# Fitting a minibinder to an archaeal AbiEi domain protein

Our starting design is a 72-residue helical minibinder, and its target is an archaeal AbiEi antitoxin C-terminal domain-containing protein.

Target: MSEMKTILVWKKLILEKRRITTSGRIKELAVKMDKNGIRTIRYLQEHGYLIRVLRGFYYVKTPDEREGGYLEHSIYEIVAMALKEKGVGRWYFGLETALKLNNMTHEYYATIYVITDSFETTKIIKIQNYDFRFLKWAGHHFEFGISRKGTLRYSDNEKTVLDIAYQTYRRNSGSNHSLNTIKEYSGLLDIAKLKKYLKRYPVRFQRFSEGII

Starting design: MEEEIKKMSREELIEQAKDDAYLIAMDTIMIQAVIKAGKAGTKEGKKRLRNTLEELREFIKRFELTIEELLK

Computed backbone of the complex, before any changes:
């Protein structure tokens, strides 16, 4: 019956109606029940009560999710909830991830890209068997072209294509391959929006891309 | 259990009642989840149902005593 107090921590977390909780909160509840905080977190993760999302941030599974082997929220929604709890004010799913979220492609992309203004990861991290990369970008990237659907934030068609093209341009300066994404998806783009957004990128990139926009 | 409840302040009784009402609801949801997942016939599911039901009975007993004390 020693595990009942550990599971009671999980029951208390559900009572708080938080879908994302913190290691600090779990430890606080564990202490009230005379349980070790780190061991409580480990037990709840290993037995499918919690999913680690970000360092110190955990998704709290419901009984139905735990027993039924499904999640009520997509991995995108779970990460969005964790970013909110972490207090990350500006973020969006971008690059190839946003191609998928905008239904612009059927291709598989292994890595899910999250653009933020506050932190990045140096390595790909795993969240529930998905590969994530967090990139820290300058604040002006968050001032245009971001779509919202429920809790999700992602770059719209035009911003997504320009962001991918710009990243390729940076890696391969002067290469026409940098513009292949714009050409490939041109039929899905509003040209007026594309031209308006382009002005938000460095002038050298604007000049480089003028021939096809 | 009954003697401890009789010693509680009104504020303590209210907090205990809120806790036990929630725990009763949570245990019924846990039982429902096992059944919905089709696990009621499995060895593990039966054990979980039995343990949760035993726990539920204890929560109900404590809840009843707490509410009766509040009614005084």
């Amino acid at each position: 019956m020693s595990e009942m107090k550990t599971i009671l921590v999980w029951k208390k977390l559900i009572l708080e109606k938080r879908r994302i909780t913190t290691s600090g909160r779990i430890k606080e509840l564990a202490v009230k029940m005379d349980k070790n905080g780190i061991r409580t977190i480990r037990y709840l993760q290993e037995h499918g009560y919690l999913i680690r999302v970000l360092r110190g941030f955990y998704y709290v599974k419901t009984p139905d999710e735990r027993e039924g082997g499904y999640l009520e929220h997509s991995i995108y929604e779970i990460v969005a909830m964790a970013l909110k709890e972490k207090g990350v004010g500006r973020w969006y799913f971008g690059l190839e991830t946003a191609l998928k979220l905008n239904n612009m492609t059927h291709e598989y992309y292994a890595t899910i890209y999250v653009i933020t203004d506050s932190f990045e990861t140096t390595k790909i991290i795993k969240i529930q068997n998905y590969d994530f990369r967090f990139l820290k970008w300058a604040g002006h990237h968050f001032e245009f072209g971001i779509s919202r659907k429920g809790t999700l934030r992602y770059s719209d068609n035009e911003k997504t294509v320009l962001d991918i093209a710009y990243q390729t341009y940076r890696r391969n300066s002067g290469s026409n391959h940098s513009l292949n994404t714009i050409k490939e998806y041109s039929g899905l783009l509003d040209i007026a929006k594309l031209k308006k957004y382009l002005k938000r990128y460095p002038v050298r990139f604007q000049r480089f891309s003028e021939g096809i926009i | 259990m009954e003697e401890e409840i009789k010693k509680m302040s009104r504020e303590e009784l209210i907090e205990q009642a809120k806790d036990d009402a929630y725990l009763i609801a949570m245990d019924t949801i846990m039982i429902q989840a096992v059944i919905k997942a089709g696990k009621a016939g499995t060895k593990e599911g039966k054990k979980r149902l039995r343990n949760t039901l035993e726990e539920l009975r204890e929560f109900i007993k404590r809840f009843e005593l707490t509410i009766e004390e509040l009614l005084k």

The binder's second helix lies across two helical stretches of the target, one running from Met4 to Leu15, the other from Pro63 to Glu67. The following loop and third helix add further contacts. Every structure and binding outcome here is computed, not measured. All edits are to the binder, and each variant builds on, and is compared with, the best design so far.

## 1. Ala33 to Arg

We begin with Ala33, nestled against the target's Pro63, Asp64 and Glu67, and make it Arg. Predicted affinity decreases sharply, and no reliable bound arrangement emerges. Despite the acids nearby, there is probably too little room for arginine.

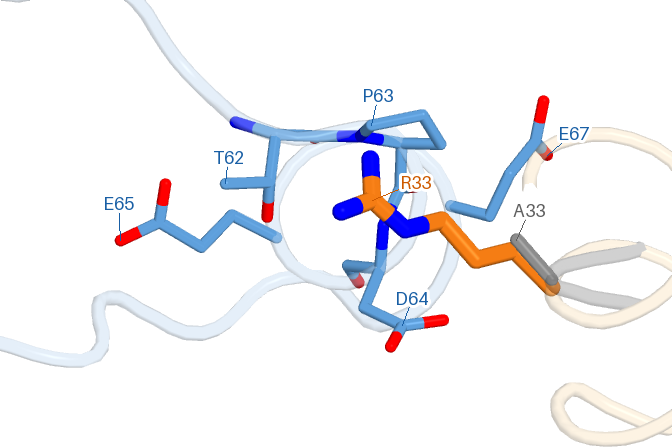
Ala33 to Arg, overlaid on the earlier pose near Pro63, Asp64 and Glu67, with the old side chain gray, the new one orange and target residues blue. Each close-up shows one of several predicted models, with close polar atoms joined by dashes; the text counts only contacts that most of the models share.

## 2. Asp19 to Asn, Tyr22 to Asn, Leu23 to Phe, Lys36 to Tyr

Asp19 and Lys36 form salt bridges with the target's Lys12 and Asp64. Tyr22 rests on target Leu15 and hydrogen-bonds to the backbone there and at Lys11, while Leu23 touches target Leu8 and Lys11. The variant ranks worse, with its placement uncertain. Losing the charge pairs may matter, but we cannot single out an edit.

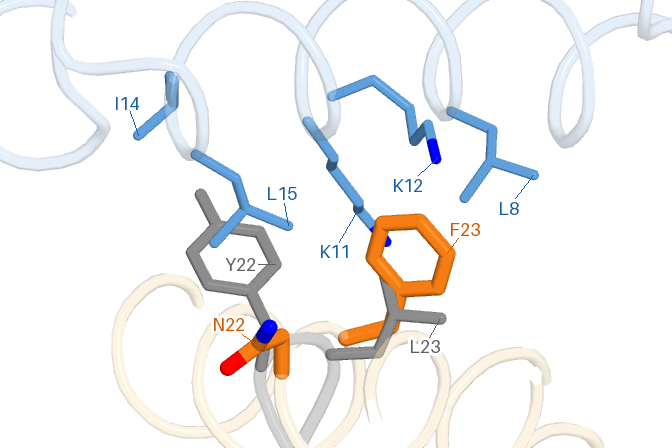
Leu23 to Phe and Tyr22 to Asn, near target Leu8, Lys11 and Leu15.

## 3. Lys39 to Met

From the loop, Lys39 grips target Glu67 through a salt bridge and a backbone hydrogen bond. With Met here, predicted affinity is far lower, and the binder has no dependable position. Methionine offers similar reach without the charged tip, so those polar links appear important.

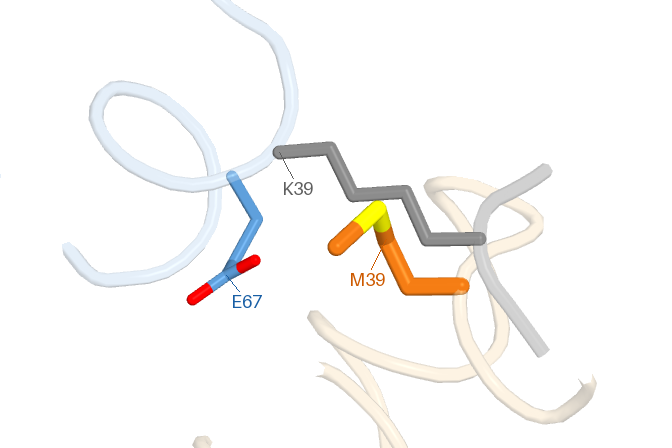
Lys39 to Met, beside target Glu67.

## 4. Glu55 to Ala

Glu55, in the third helix, touches target Met4 and pairs with target Lys11. The alanine variant outperforms in silico and becomes the best design so far. Ala55 only grazes those residues, so contacts don't explain the gain. Perhaps the salt bridge is dispensable because the binder's Asp27 already pairs with Lys11.

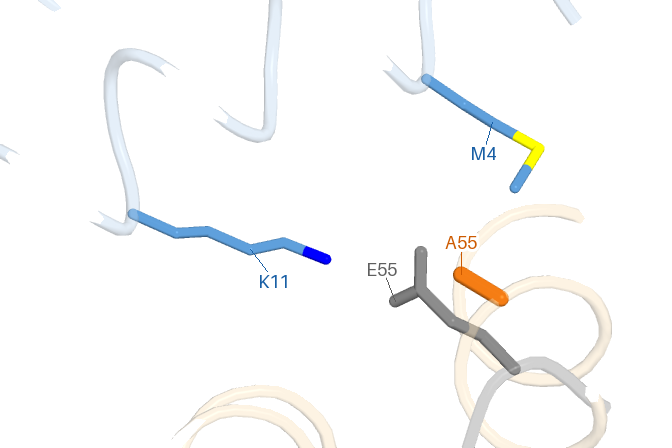
Glu55 to Ala, beside target Met4 and Lys11.

## 5. Met26 to Leu, Lys36 to Arg

Met26 lies against the target's Trp10, Lys11, Ile14 and Pro63, and Lys36 pairs with its Asp64. Predicted affinity increases, so we keep both edits.

Leu26 retains those neighbors except Trp10, and Arg36 preserves the salt bridge. Binder Leu23 now reaches target Leu15, while binder Tyr22 loses its backbone hydrogen bonds. The less flexible leucine may suit this patch, but arginine could equally be responsible.

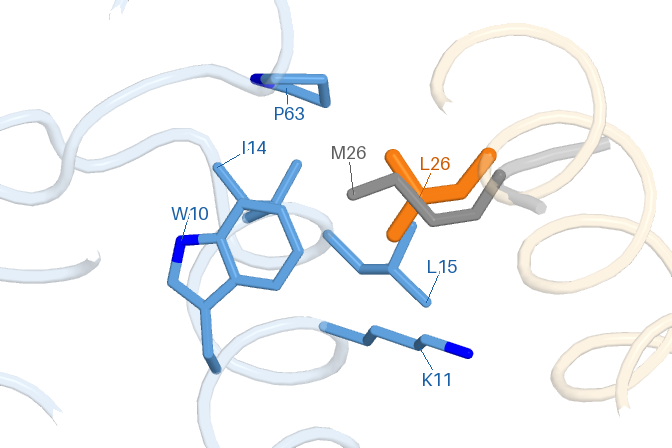
Met26 to Leu, among target Trp10, Lys11, Ile14 and Pro63.

## 6. Arg36 to Asn

Now we exchange Arg36, the partner of target Asp64, for Asn. This variant underperforms in silico. Asn36 makes no lasting contact with the target, suggesting that this position needs length and positive charge.

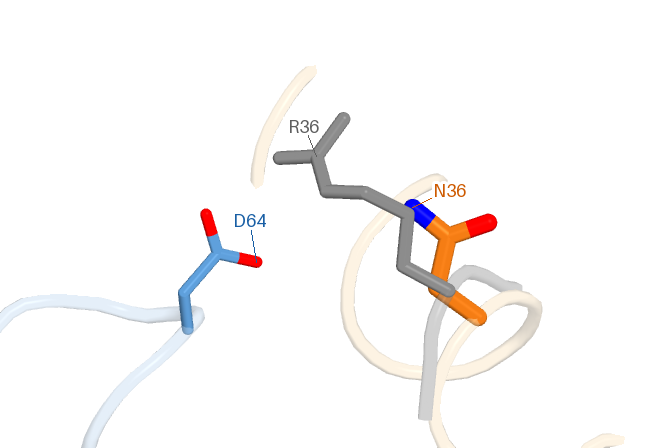
Arg36 to Asn, beside target Asp64.

## 7. Met30 to Arg, Val34 to Ala, Ala37 to Met, Phe59 to Ala

Met30 meets the target's Trp10, Lys11 and Pro63. Val34 and Ala37 flank its Glu67, and Phe59 brushes its Leu8 and Lys11. The combination ranks far worse and yields no trustworthy complex. Forcing a positive charge into the largely nonpolar patch beside Lys11 is one plausible cause, though any of these edits could contribute.

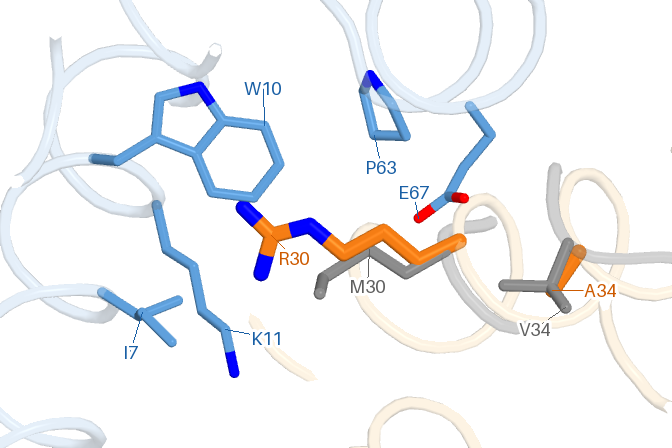
Met30 to Arg and Val34 to Ala, overlaid on the earlier pose near target Trp10, Lys11, Pro63 and Glu67.

## 8. Leu23 to Val, Arg48 to Ile

Leu23 spans the target's Leu8, Lys11 and Leu15. Arg48 forms a salt bridge with target Glu67, but also sits near the like-charged Arg66. Predicted affinity is lower after these edits. Val23 reaches only Leu8, and Ile48 scarcely meets the target, so either loss could account for the decline.

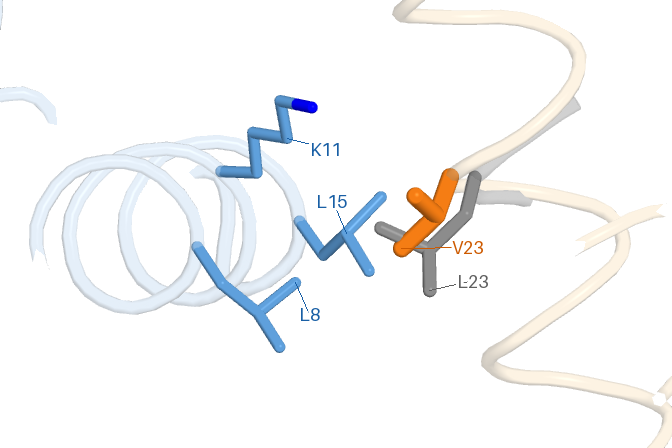
Leu23 to Val, near target Leu8, Lys11 and Leu15.

## 9. Leu23 to Ile

The same leucine, still against target Leu8, Lys11 and Leu15, becomes Ile. Predicted affinity is essentially unchanged, and we stay with Leu. Ile23 gives up Lys11 but holds both target leucines, while binder Ala55 settles against target Met4. Covering those leucines may be what counts.

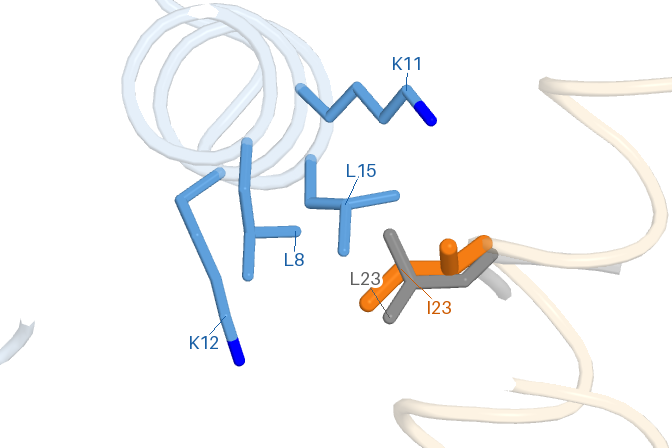
Leu23 to Ile, near target Leu8, Lys11 and Leu15.

## 10. Tyr22 to Leu, Leu23 to Phe, Met30 to Phe, Ala55 to Val

Tyr22 and Leu23 share target Leu15, with Leu23 also on Leu8 and Lys11. Met30 sits by target Trp10, Lys11 and Pro63, and Ala55 skims Met4 and Lys11. Predicted affinity decreases steeply.

Leu22 keeps Leu15, Phe23 adds target Lys12, and Val55 leans on Met4. But Phe30 leaves methionine's partners for target Glu67, and binder Ile29 loses Pro63. The ring may be too bulky for this central site, although that edit is not isolated.

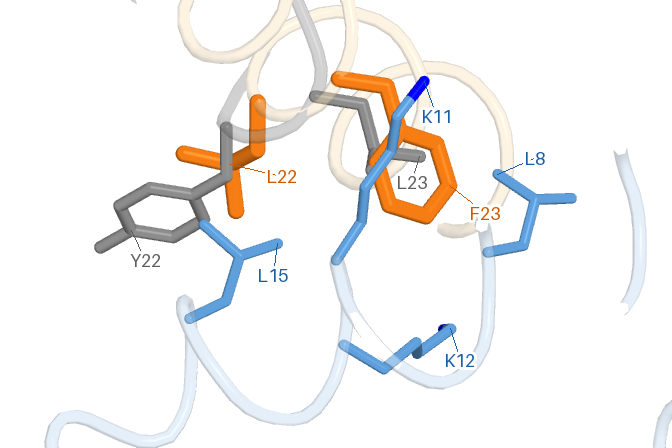
Leu23 to Phe and Tyr22 to Leu, near target Leu8, Lys11, Lys12 and Leu15.

## 11. Glu15 to Ala, Asp19 to Glu, Met30 to Leu, Arg48 to His

Binder Glu15 has no regular partner on the target, and Asp19 pairs with target Lys12. Met30 touches target Trp10, Lys11 and Pro63, while Arg48 pairs with Glu67 near Arg66. The variant ranks better, and all four edits carry forward.

Ala15 remains unengaged, and Glu19 keeps the salt bridge. Leu30 holds Trp10 and Pro63, though both it and binder Leu23 are now off Lys11. His48 hydrogen-bonds to Glu67, possibly easing repulsion from Arg66. The credit belongs to the group.

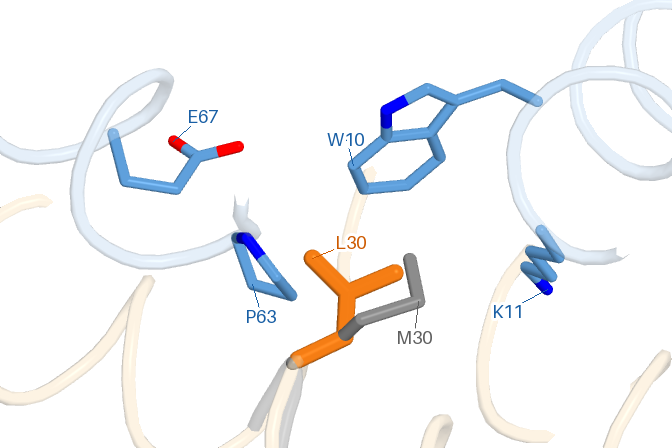
Met30 to Leu, near target Trp10, Lys11 and Pro63.

## 12. Leu23 to Phe, Leu26 to Ala, Lys39 to Glu, Phe59 to Met

Leu23 and Phe59 both touch target Leu8, with Leu23 also on Leu15. Leu26 covers the target's Lys11, Ile14 and Pro63, and Lys39 holds its Glu67. Predicted affinity is much lower, with no convincing docked structure. Ala26 probably leaves a gap, and Glu39 would face another negative charge.

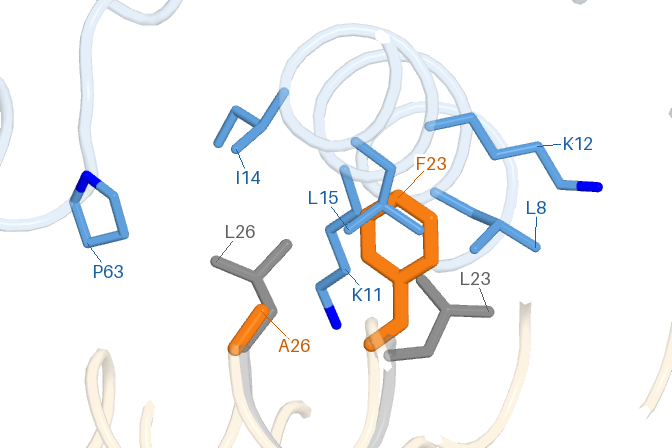
Leu23 to Phe and Leu26 to Ala, overlaid on the earlier pose near target Leu8, Ile14, Leu15 and Pro63.

## 13. Gln16 to Glu, Ile29 to His, Lys39 to Asn, Glu54 to Pro

Gln16 makes no persistent target contact. Ile29 rests on target Pro63, Lys39 bonds to Glu67, and Glu54 touches Met4. Together the edits underperform in silico.

Glu16 stays unengaged, but His29 keeps Pro63 and hydrogen-bonds to target Asp64. Asn39 hydrogen-bonds to Glu67, and binder His48 picks up target Arg66. These bonds may not offset the lost salt bridge, or a helix-disrupting Pro54 that hardly reaches Met4.

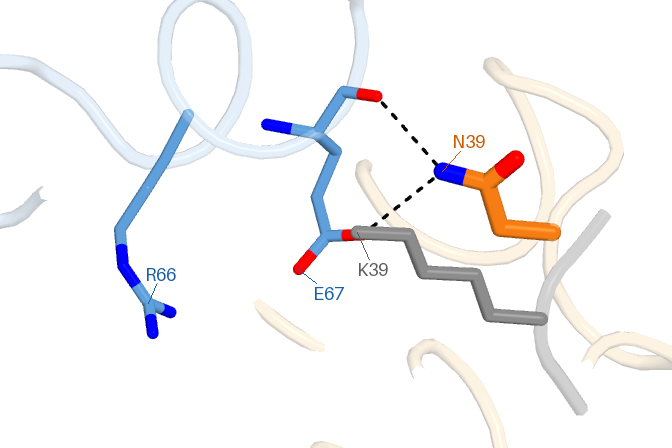
Lys39 to Asn, near target Arg66 and Glu67.

## 14. Ile29 to Arg

Here Ile29, which rests on target Pro63, alone becomes Arg. Predicted affinity decreases. Arg29 only skims the target's Thr62 and Pro63, suggesting that a compact nonpolar side chain fits the proline ring better.

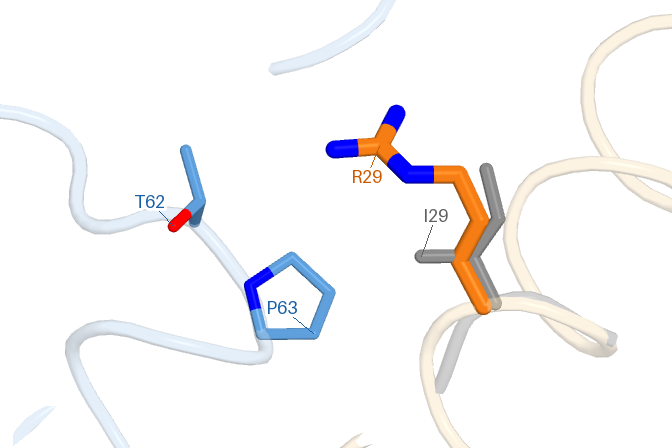
Ile29 to Arg, beside target Thr62 and Pro63.

## 15. Ile29 to Arg, Leu30 to Met

Both old residues touch target Pro63, and Leu30 also meets Trp10. This pair ranks worse. Met30 and binder Leu23 regain target Lys11, but Arg29 again makes only glancing contact with Pro63. The recovered packing apparently cannot compensate.

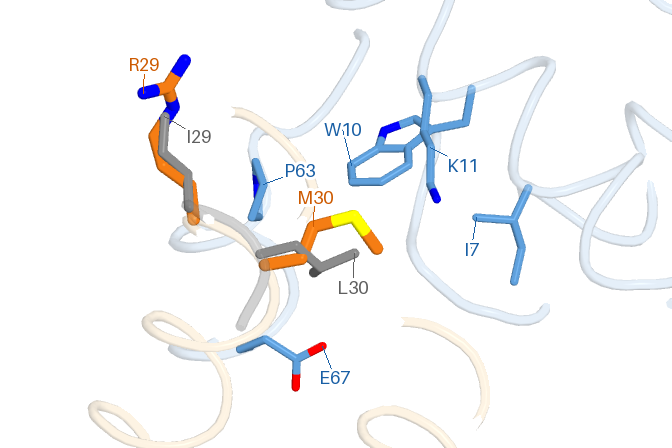
Leu30 to Met and Ile29 to Arg, near target Trp10, Lys11 and Pro63.

## 16. Lys39 to Glu, Glu54 to Asp

Lys39 is bonded to target Glu67, and Glu54 lies against target Met4. With these edits, predicted affinity decreases greatly and the binding geometry is unresolved. Repulsion between Glu39 and Glu67 is the likely cause, consistent with the methionine result, though Asp54 may contribute.

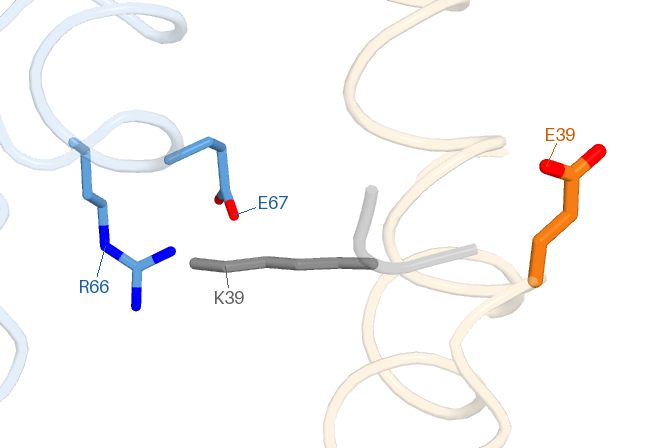
Lys39 to Glu, overlaid on the earlier pose near target Arg66 and Glu67.

## What this target wants

The best design overall is variant 11, combining Ala15, Glu19, Leu26, Leu30, Arg36, His48 and Ala55. It ranks far better than the start, and its interface is predicted with confidence.

Final design: MEEEIKKMSREELIAQAKEDAYLIALDTILIQAVIRAGKAGTKEGKKHLRNTLEALREFIKRFELTIEELLK

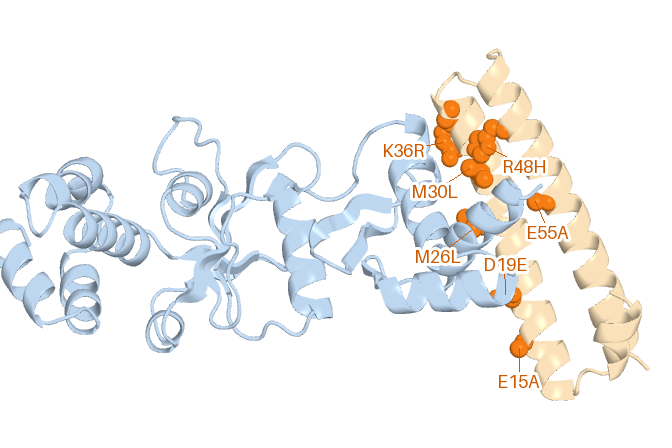
The final complex, with the target pale blue, the binder pale orange and side chains that differ from the start as orange spheres.

The predictions favor a mostly aliphatic face on the binder's second helix. That means Leu or Ile at 23 against target Leu8 and Leu15, leucines at 26 and 30 over the Trp10, Ile14 and Pro63 patch, Ile29 on Pro63, and a small residue at 33.

Around that face, they favor complementary charges: binder Glu19 and Asp27 for target Lys12 and Lys11, Arg36 for Asp64, and especially Lys39 for Glu67. Ala is preferred to Glu at 55, while His48 has support only as part of a group.

The changes to avoid, by these predictions, are arginine at 29 or 33 and loss of the positive charge at 36 or 39. Phe at 23, and Phe or Arg at 30, also look unpromising, though each appears only alongside other edits.